Antibody substitutions against a Stenotrophomonas acyl carrier protein

The target is acyl carrier protein from Stenotrophomonas: MKGNLRERDALSPTGFYDQYYADSGLDQEIVGELLEHVADELRLPSGKLRPGDRFSKELSPGEAHSWDSGYGVLIFELQSLARKRGIAVDRRVDSLDDYIRIMAGIY

The starting antibody Fv, with its heavy chain (HC) and light chain (LC) each numbered sequentially: VH: QVQLVQSGAEVKKPGASVKVSCKASGYTSIFNFFHWVRQAPGQGLEWMGYIFADFLVTKYNEKFKGKATMTSDTSASTAYMELSSLRSDDTAVYYCARDGGYFNRSLGYWGQGTTVTVSS VL: DIVMTQSPSTLSASVGDRVTITCKASQSVDYRLAWYQQKPGKAPKLLISDATNLQSGVPSRFSGSGSGTEFTLTISSLQPDDFATYFCQQRFDYPWTFGQGTKLEIK

The predicted pose of the binder on its target:
């Protein structure tokens, strides 16, 4: 059983939305922008990311890497925007899906 | 239509400062990144950094730290870049640029450029 | 810094020619490479994003290919409007960097 991103097929942003968010009620362009933002901040290939991926696991740079700020930046942005909009974030942001749904709800 | 309109050309003496503005209209991305790109006469393009206007977070190309200061006024949809302690080799065209939004993270929208000339 | 090296630096060609410009990265940039066209006195214009994605309003004679460290921009049948300078640019890691440019001239 592998959580290795390299072994996954790449999805286009449209393919990612169609497969995982088509019935979500979320705006396709917003979901796509959020996906690309996470991928850029973590320096991961956006086509290999999946909603169930966790920031501490599949999205982590691994033990050999010294990356320590990408997730922190994403959470800082989420918390700052929520505060600016007066929105309480009362659940953990553990997975990519958590990030997408919470951020999309703020916008 | 997305538009980035920059302030006009500047002629400055060495040691002075200059502040270039970039006003955005029609932009619809979730994230408000303003990038700055330099082009010296007859030269290629150099990425100077960005400001994430929503949170006033900046990322500088190390080459321009201490030279450039990026700020923004989100109520006016305007980004600023100040160049300090000007030298003759700061003579260039300075562009602001923004990504295409949504699925396009490359620099899809560009201002017209601001020529800064530093001469004694 | 990731160094982007274009070849050739200058290219002379005639209307109707097929031209190819290459861009090599000093390390992998995955797909995070763009191509820009710049005419004298004007801002750069984005032609291709993410190595292969042709931008809206850009003629279909333009195409991009490659991934990782080697990329090409192809103009299938050169038109008078295509004489300009072309830049590649990576957005994989900071600082973002451009190639030195390729000037495409009338033969």
């Amino acid at each position: 059983m592998k959580g290795n991103l390299r072994e996954r097929d790449a999805l286009s942003p449209t393919g990612f939305y169609d497969q995982y968010y088509a019935d979500s009620g979320l705006d396709q362009e917003i979901v796509g922008e959020l996906l690309e933002h996470v991928a850029d901040e973590l320096r991961l290939p956006s086509g290999k990311l999946r909603p169930g991926d966790r920031f501490s696991k599949e999205l982590s740079p691994g033990e050999a890497h010294s990356w320590d700020s990408g997730y922190g930046v994403l959470i800082f942005e989420l918390q700052s925007l929520a505060r600016k909009r007066g929105i309480a974030v009362d659940r953990r942001v553990d997975s990519l899906d958590d990030y997408i749904r919470i951020m999309a709800g703020i916008y | 239509q997305v538009q980035l309109v920059q302030s006009g050309a500047e002629v400055k003496k060495p040691g002075a400062s200059v502040k270039v503005s970039c006003k955005a209209s029609g932009y619809t991305s979730i994230f408000n990144f303003f990038h700055w790109v330099r082009q010296a006469p007859g030269q290629g393009l150099e990425w100077m950094g960005y400001i994430f206007a929503d949170f006033l977070v900046t990322k500088y190309n190390e080459k321009f730290k201490g030279k450039a200061t990026m700020t923004s006024d989100t109520s006016a949809s305007t980004a600023y870049m100040e160049l300090s302690s000007l030298r003759s080799d700061d003579t260039a065209v300075y562009y602001c640029a923004r990504d295409g939004g949504y699925f396009n993270r490359s620099l899809g929208y560009w201002g017209q450029g601001t020529t800064v000339t530093v001469s004694s | 810094d990731i160094v982007m090296t274009q070849s050739p630096s200058t290219l002379s060609a005639s209307v109707g020619d097929r031209v190819t410009i290459t861009c090599k990265a000093s390390q992998s940039v995955d797909y995070r490479l763009a191509w820009y066209q710049q005419k004298p006195g004007k801002a750069p214009k984005l032609l291709i994003s993410d190595a292969t994605n042709l931008q809206s309003g850009v003629p279909s004679r333009f195409s991009g290919s490659g991934s990782g460290t080697e990329f090409t921009l192809t103009i299938s049948s050169l038109q008078p409007d295509d004489f300009a300078t072309y830049f590649c640019q990576q957005r994989f890691d900071y600082p973002w960097t451009f190639g030195q440019g390729t000037k495409l001239e009338i033969k």

All structures and binding effects here are computed rather than measured, so they could be mistaken.

Design 1. HC F103→S + LC R91→G moves predicted binding downward from the starting design, our first baseline. In that baseline, HC F103 rests against target P13, Q28, E29 and G32, while LC R91 forms a salt bridge with target D40. The variant gives up both a ring and a charge and cannot be placed reliably on the target. Either loss could be responsible.

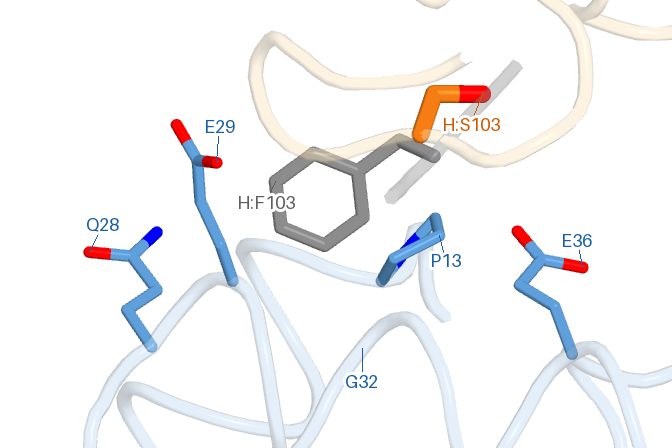
HC F103→S near target P13, Q28, E29 and G32, with the old side chain in gray, the new one in orange and target residues in blue. These views use one predicted model apiece and draw its polar contacts as dashes; a bond that most other predictions lack is treated as absent in the text.

Design 2. Carrying HC V57→L + HC Y102→F, the antibody is predicted to bind about as well as the baseline, which stays. Leucine meets target F76 just as valine does. Phenylalanine keeps the tyrosine's contact with target E29 but not with E33. HC F31 also loses its backbone hydrogen bond to target E33, and HC F103 its contact with target E29, at little apparent cost.

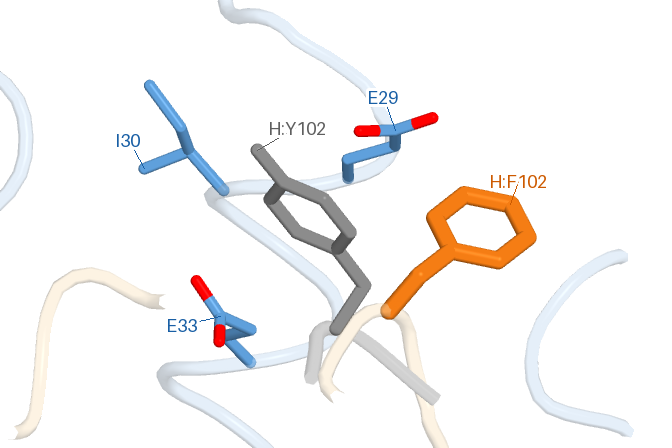
HC Y102→F beside target E29, I30 and E33.

Design 3. LC Y31→W is expected to weaken binding sharply. The tyrosine lies against target P45 and hydrogen-bonds to both the backbone and side chain of target S46. With tryptophan, no dependable binding arrangement emerges. It is still aromatic, but it lacks the hydroxyl and may be too bulky for this spot.

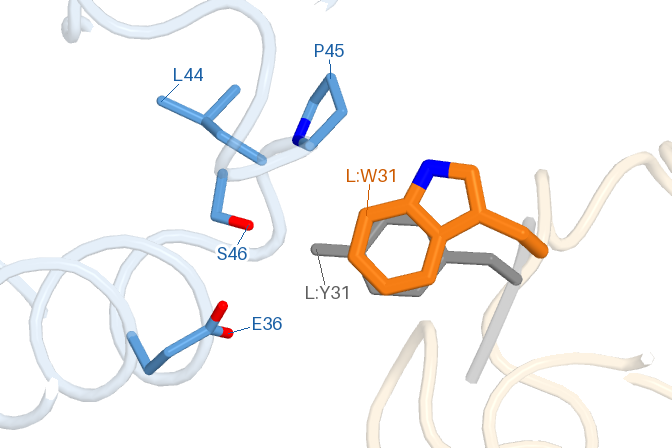
LC Y31→W beside target L44, P45 and S46.

Design 4. Binding is modelled for HC R105→I + LC D93→N, which hurts it badly. In the baseline, HC R105 forms salt bridges with target E33 and D40 and leans on E36, while LC D93 pairs with target R43. Both replacements are neutral, and the variant's position is uncertain. Lost charge pairing is a likely cause, though the two effects cannot be separated.

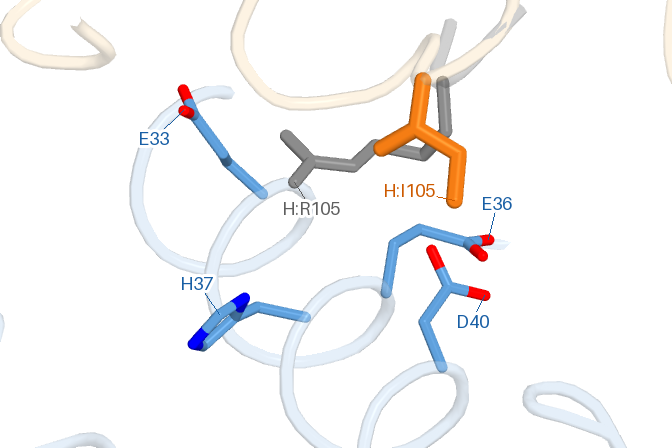
HC R105→I, overlaid on the baseline's pose, with target E33, E36, H37 and D40.

Design 5. HC I30→Y + HC F31→R sends predicted binding steeply downward. Between them, the original residues cover target I30, E33, L34, H37, M103 and Y107, and both make backbone hydrogen bonds to the target. The variant has no convincing fit. A larger ring and a positive charge together probably suit this largely hydrophobic patch poorly.

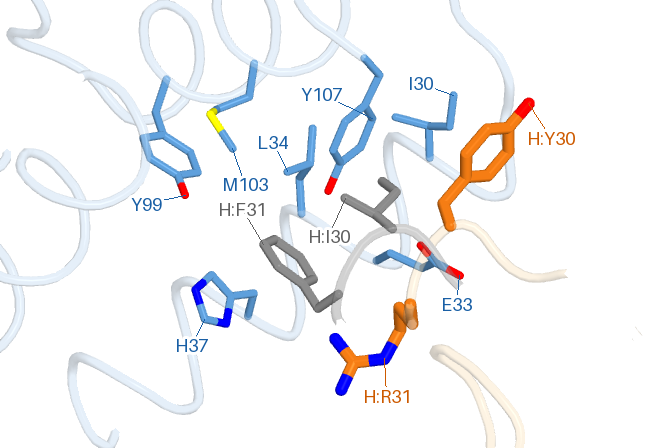
HC I30→Y + HC F31→R among target I30, E33, L34, H37, M103 and Y107.

Design 6. With LC R32→W, the antibody is predicted to be a much weaker binder than the baseline. The arginine makes a salt bridge with target D40 and a hydrogen bond to the backbone of target L44. Tryptophan cannot supply that charge, which may be why the complex no longer settles into a clear arrangement.

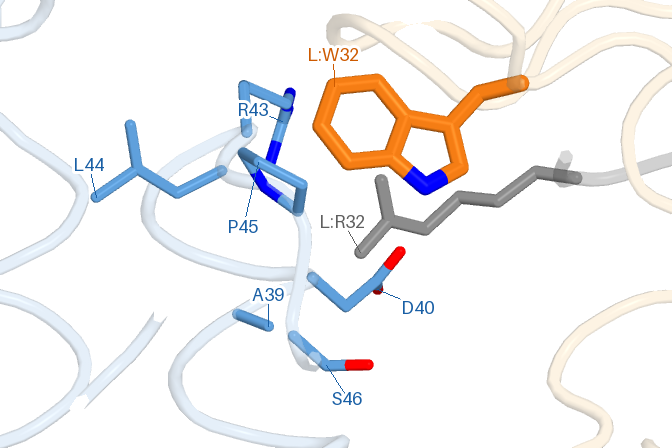
LC R32→W near target A39, D40 and L44.

Design 7. HC F52→H + LC R32→Y is expected to weaken binding greatly. The pair replaces a ring that touches target E77 and again removes an arginine partner of target D40, leaving the new contacts uncertain. Design 6 suggests that losing the arginine could be enough, so this says little about the histidine.

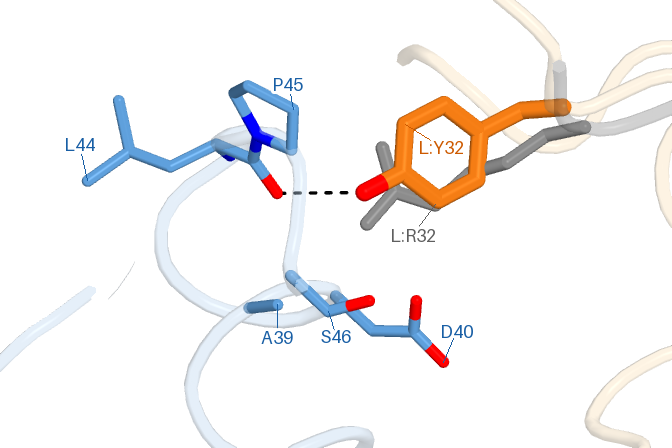
LC R32→Y near target D40, L44 and P45.

Design 8. Binding is computed for LC D93→Y, which hurts it. The aspartate forms a salt bridge with target R43, whereas the tyrosine variant has no trustworthy placement. As a single substitution, this points to a preference for a small, negatively charged side chain opposite that arginine.

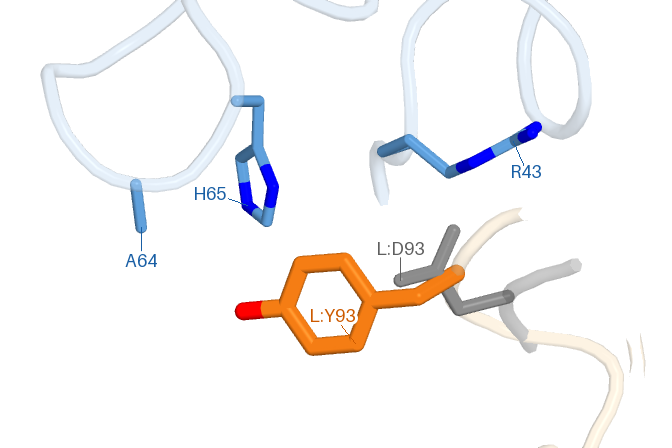
LC D93→Y with target R43, A64 and H65.

Design 9. For HC F55→E + LC R91→K, the predicted direction is far downward. HC F55 sits on target E77, S80 and L81, where a glutamate would put one acid beside another. Lysine keeps the charge of LC R91 but has less reach toward target D40. With no reliable model of the complex, either could be to blame.

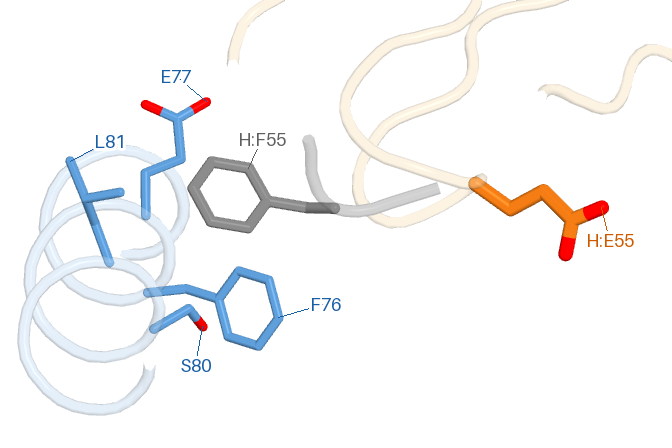
HC F55→E, overlaid on the baseline's pose, with target F76, E77, S80 and L81.

Design 10. Carrying HC L56→D + HC F103→Y, the antibody is predicted to be a stronger binder, and it becomes the baseline. Neither residue at HC 56 touches the target consistently. HC Y103 keeps the packing against target P13 and G32 but not Q28 and E29. Elsewhere, HC F31 loses its backbone hydrogen bond to target E33, HC Y102 its packing on that residue, and LC Y31 one hydrogen bond to target S46. These contacts do not explain the gain, and neither substitution can claim it alone.

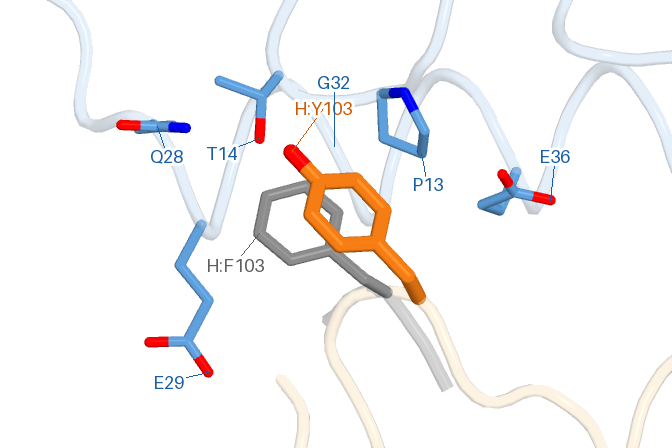
HC F103→Y near target P13, Q28, E29 and G32.

Design 11. HC Y102→I + HC R105→N is expected to leave binding far weaker than in the new baseline. There, HC Y102 lies against target Q28 and E29 and hydrogen-bonds to Q28 and, through its backbone, E33. HC R105 touches target E36 and pairs with D40. The variant cannot be positioned with confidence, perhaps because the shorter, neutral side chains cannot maintain this polar network.

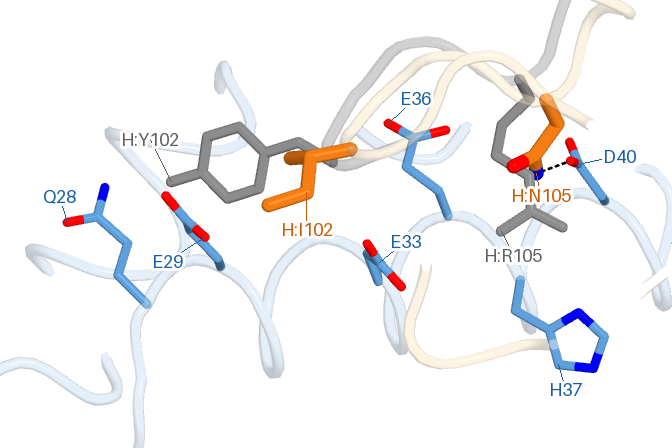
HC Y102→I + HC R105→N with target Q28, E29, E33, E36 and D40.

Design 12. Binding is modelled for LC R91→K alone, which hurts it severely. The arginine's salt bridge to target D40 gives way to an ill-defined complex. Positive charge is apparently not enough: arginine's longer reach and flat guanidinium group, which can offer a carboxylate paired hydrogen bonds, may be what matters. This substitution could also account for design 9.

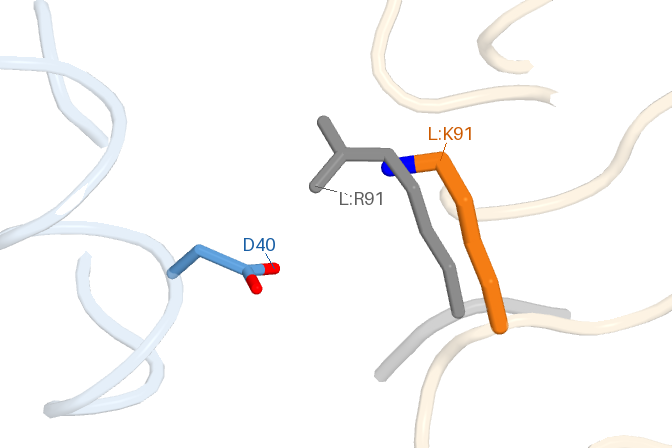
LC R91→K opposite target D40.

Design 13. HC Y27→H + LC R91→A takes predicted binding a long way downward. HC Y27 has no lasting contact with the target, while alanine removes the group with which LC R91 engages target D40. The variant's contacts are unresolved, but design 12 makes the missing arginine the likelier cause.

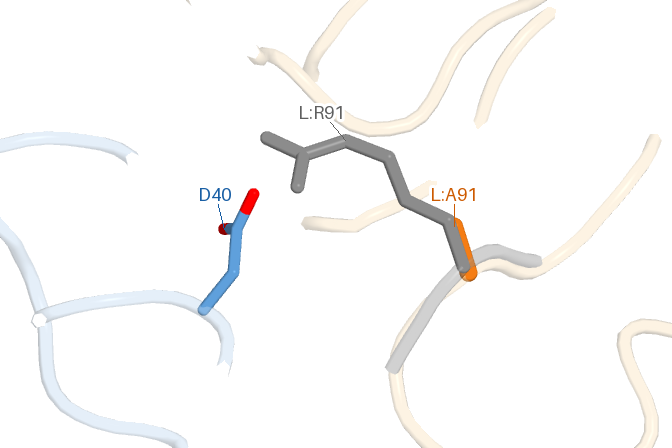
LC R91→A, overlaid on the baseline's pose, with target D40.

Design 14. With HC F52→D + HC V57→L, the antibody is predicted to bind more strongly, and both substitutions join the baseline. At HC 52, a ring resting on target E77 becomes a negative charge close to it, normally an unfavorable pairing. At HC 57, a glancing touch on target F76 gives way to no steady contact. HC R105 gains a hydrogen bond to target H37, which may help, but the contacts at the substituted positions do not explain the result.

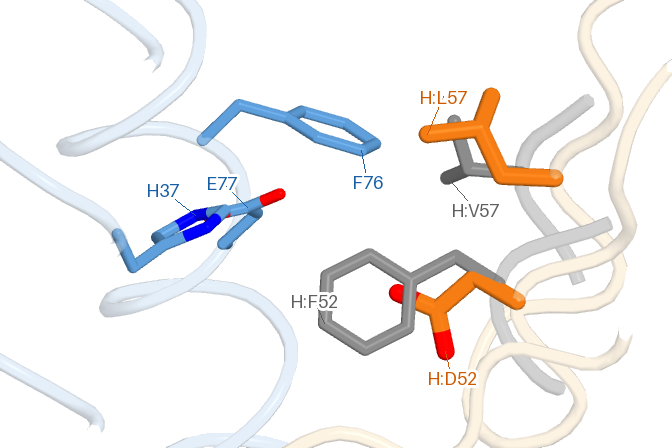
HC F52→D + HC V57→L with target H37, F76 and E77.

Design 15. HC F55→I is expected to improve binding greatly, and it is carried forward. Isoleucine meets the same target residues as phenylalanine, E77, S80 and L81, while neighboring HC D54 gains a salt bridge with target R85. The smaller, branched side chain plausibly lets the loop sit better against this helix while preserving the hydrophobic contact.

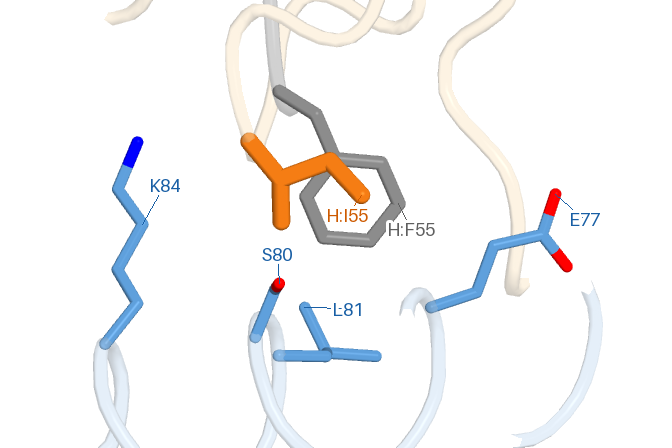
HC F55→I against target E77, S80, L81 and K84.

Design 16. Binding is computed for HC I30→V, which neither helps nor hurts it appreciably, so the baseline stays. Valine keeps the contacts with target I30, E33 and Y107 but no longer reaches L34. HC V30 and HC F31 each gain a backbone hydrogen bond to target E33, possibly offsetting the lost packing.

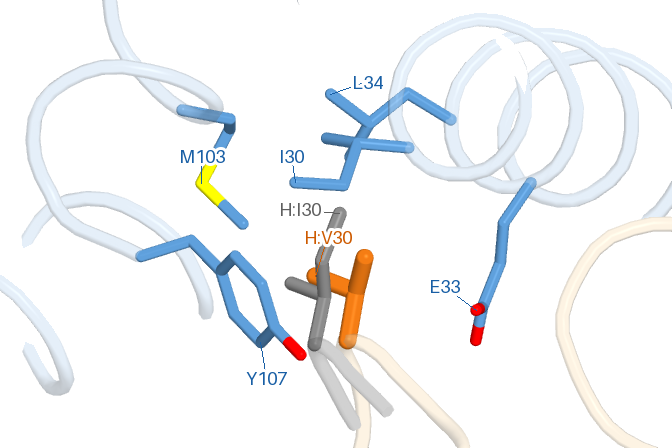
HC I30→V among target I30, E33, L34 and Y107.

The best of the series is design 15, which is predicted to bind far better than the start. It carries HC F52→D + HC F55→I + HC L56→D + HC V57→L + HC F103→Y, with the LC unchanged.

Its sequence is: VH: QVQLVQSGAEVKKPGASVKVSCKASGYTSIFNFFHWVRQAPGQGLEWMGYIDADIDLTKYNEKFKGKATMTSDTSASTAYMELSSLRSDDTAVYYCARDGGYYNRSLGYWGQGTTVTVSS VL: DIVMTQSPSTLSASVGDRVTITCKASQSVDYRLAWYQQKPGKAPKLLISDATNLQSGVPSRFSGSGSGTEFTLTISSLQPDDFATYFCQQRFDYPWTFGQGTKLEIK

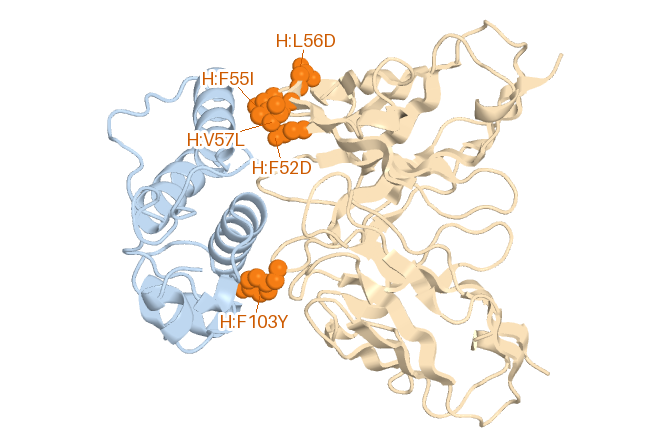
The final complex, with the target in pale blue, the antibody in pale orange and the side chains that differ from the start as orange spheres.

So what does this target want from a binder? The predictions favor arginines around target D40, supplied by LC R32, LC R91 and HC R105. Every design that replaces one of them fares worse, even with lysine at LC 91, although HC R105 is never changed alone. Nearby, they favor an aspartate at LC 93 for target R43 and a tyrosine at LC 31 for target P45 and S46.

On the target's helices, the predictions favor hydrophobic side chains of the appropriate size. HC I30 and HC F31 cover the patch around target L34 and M103, with valine tolerated at HC 30. Against target E77, S80 and L81, isoleucine at HC 55 is much preferred to phenylalanine, the only gain traced to a single substitution. The best design also keeps aromatic rings at HC 102 and 103, facing target E29 and P13. Its aspartates at HC 52 and 56, leucine at HC 57 and tyrosine at HC 103 come from paired substitutions, so their individual worth is unknown.

The predictions argue against removing the charged partners of target D40 and R43, putting tryptophan at LC 31, or bringing bulk and charge together into HC 30 and 31. They favor keeping the salt bridges intact and adjusting the fit of the HC loop that spans positions 52 to 57.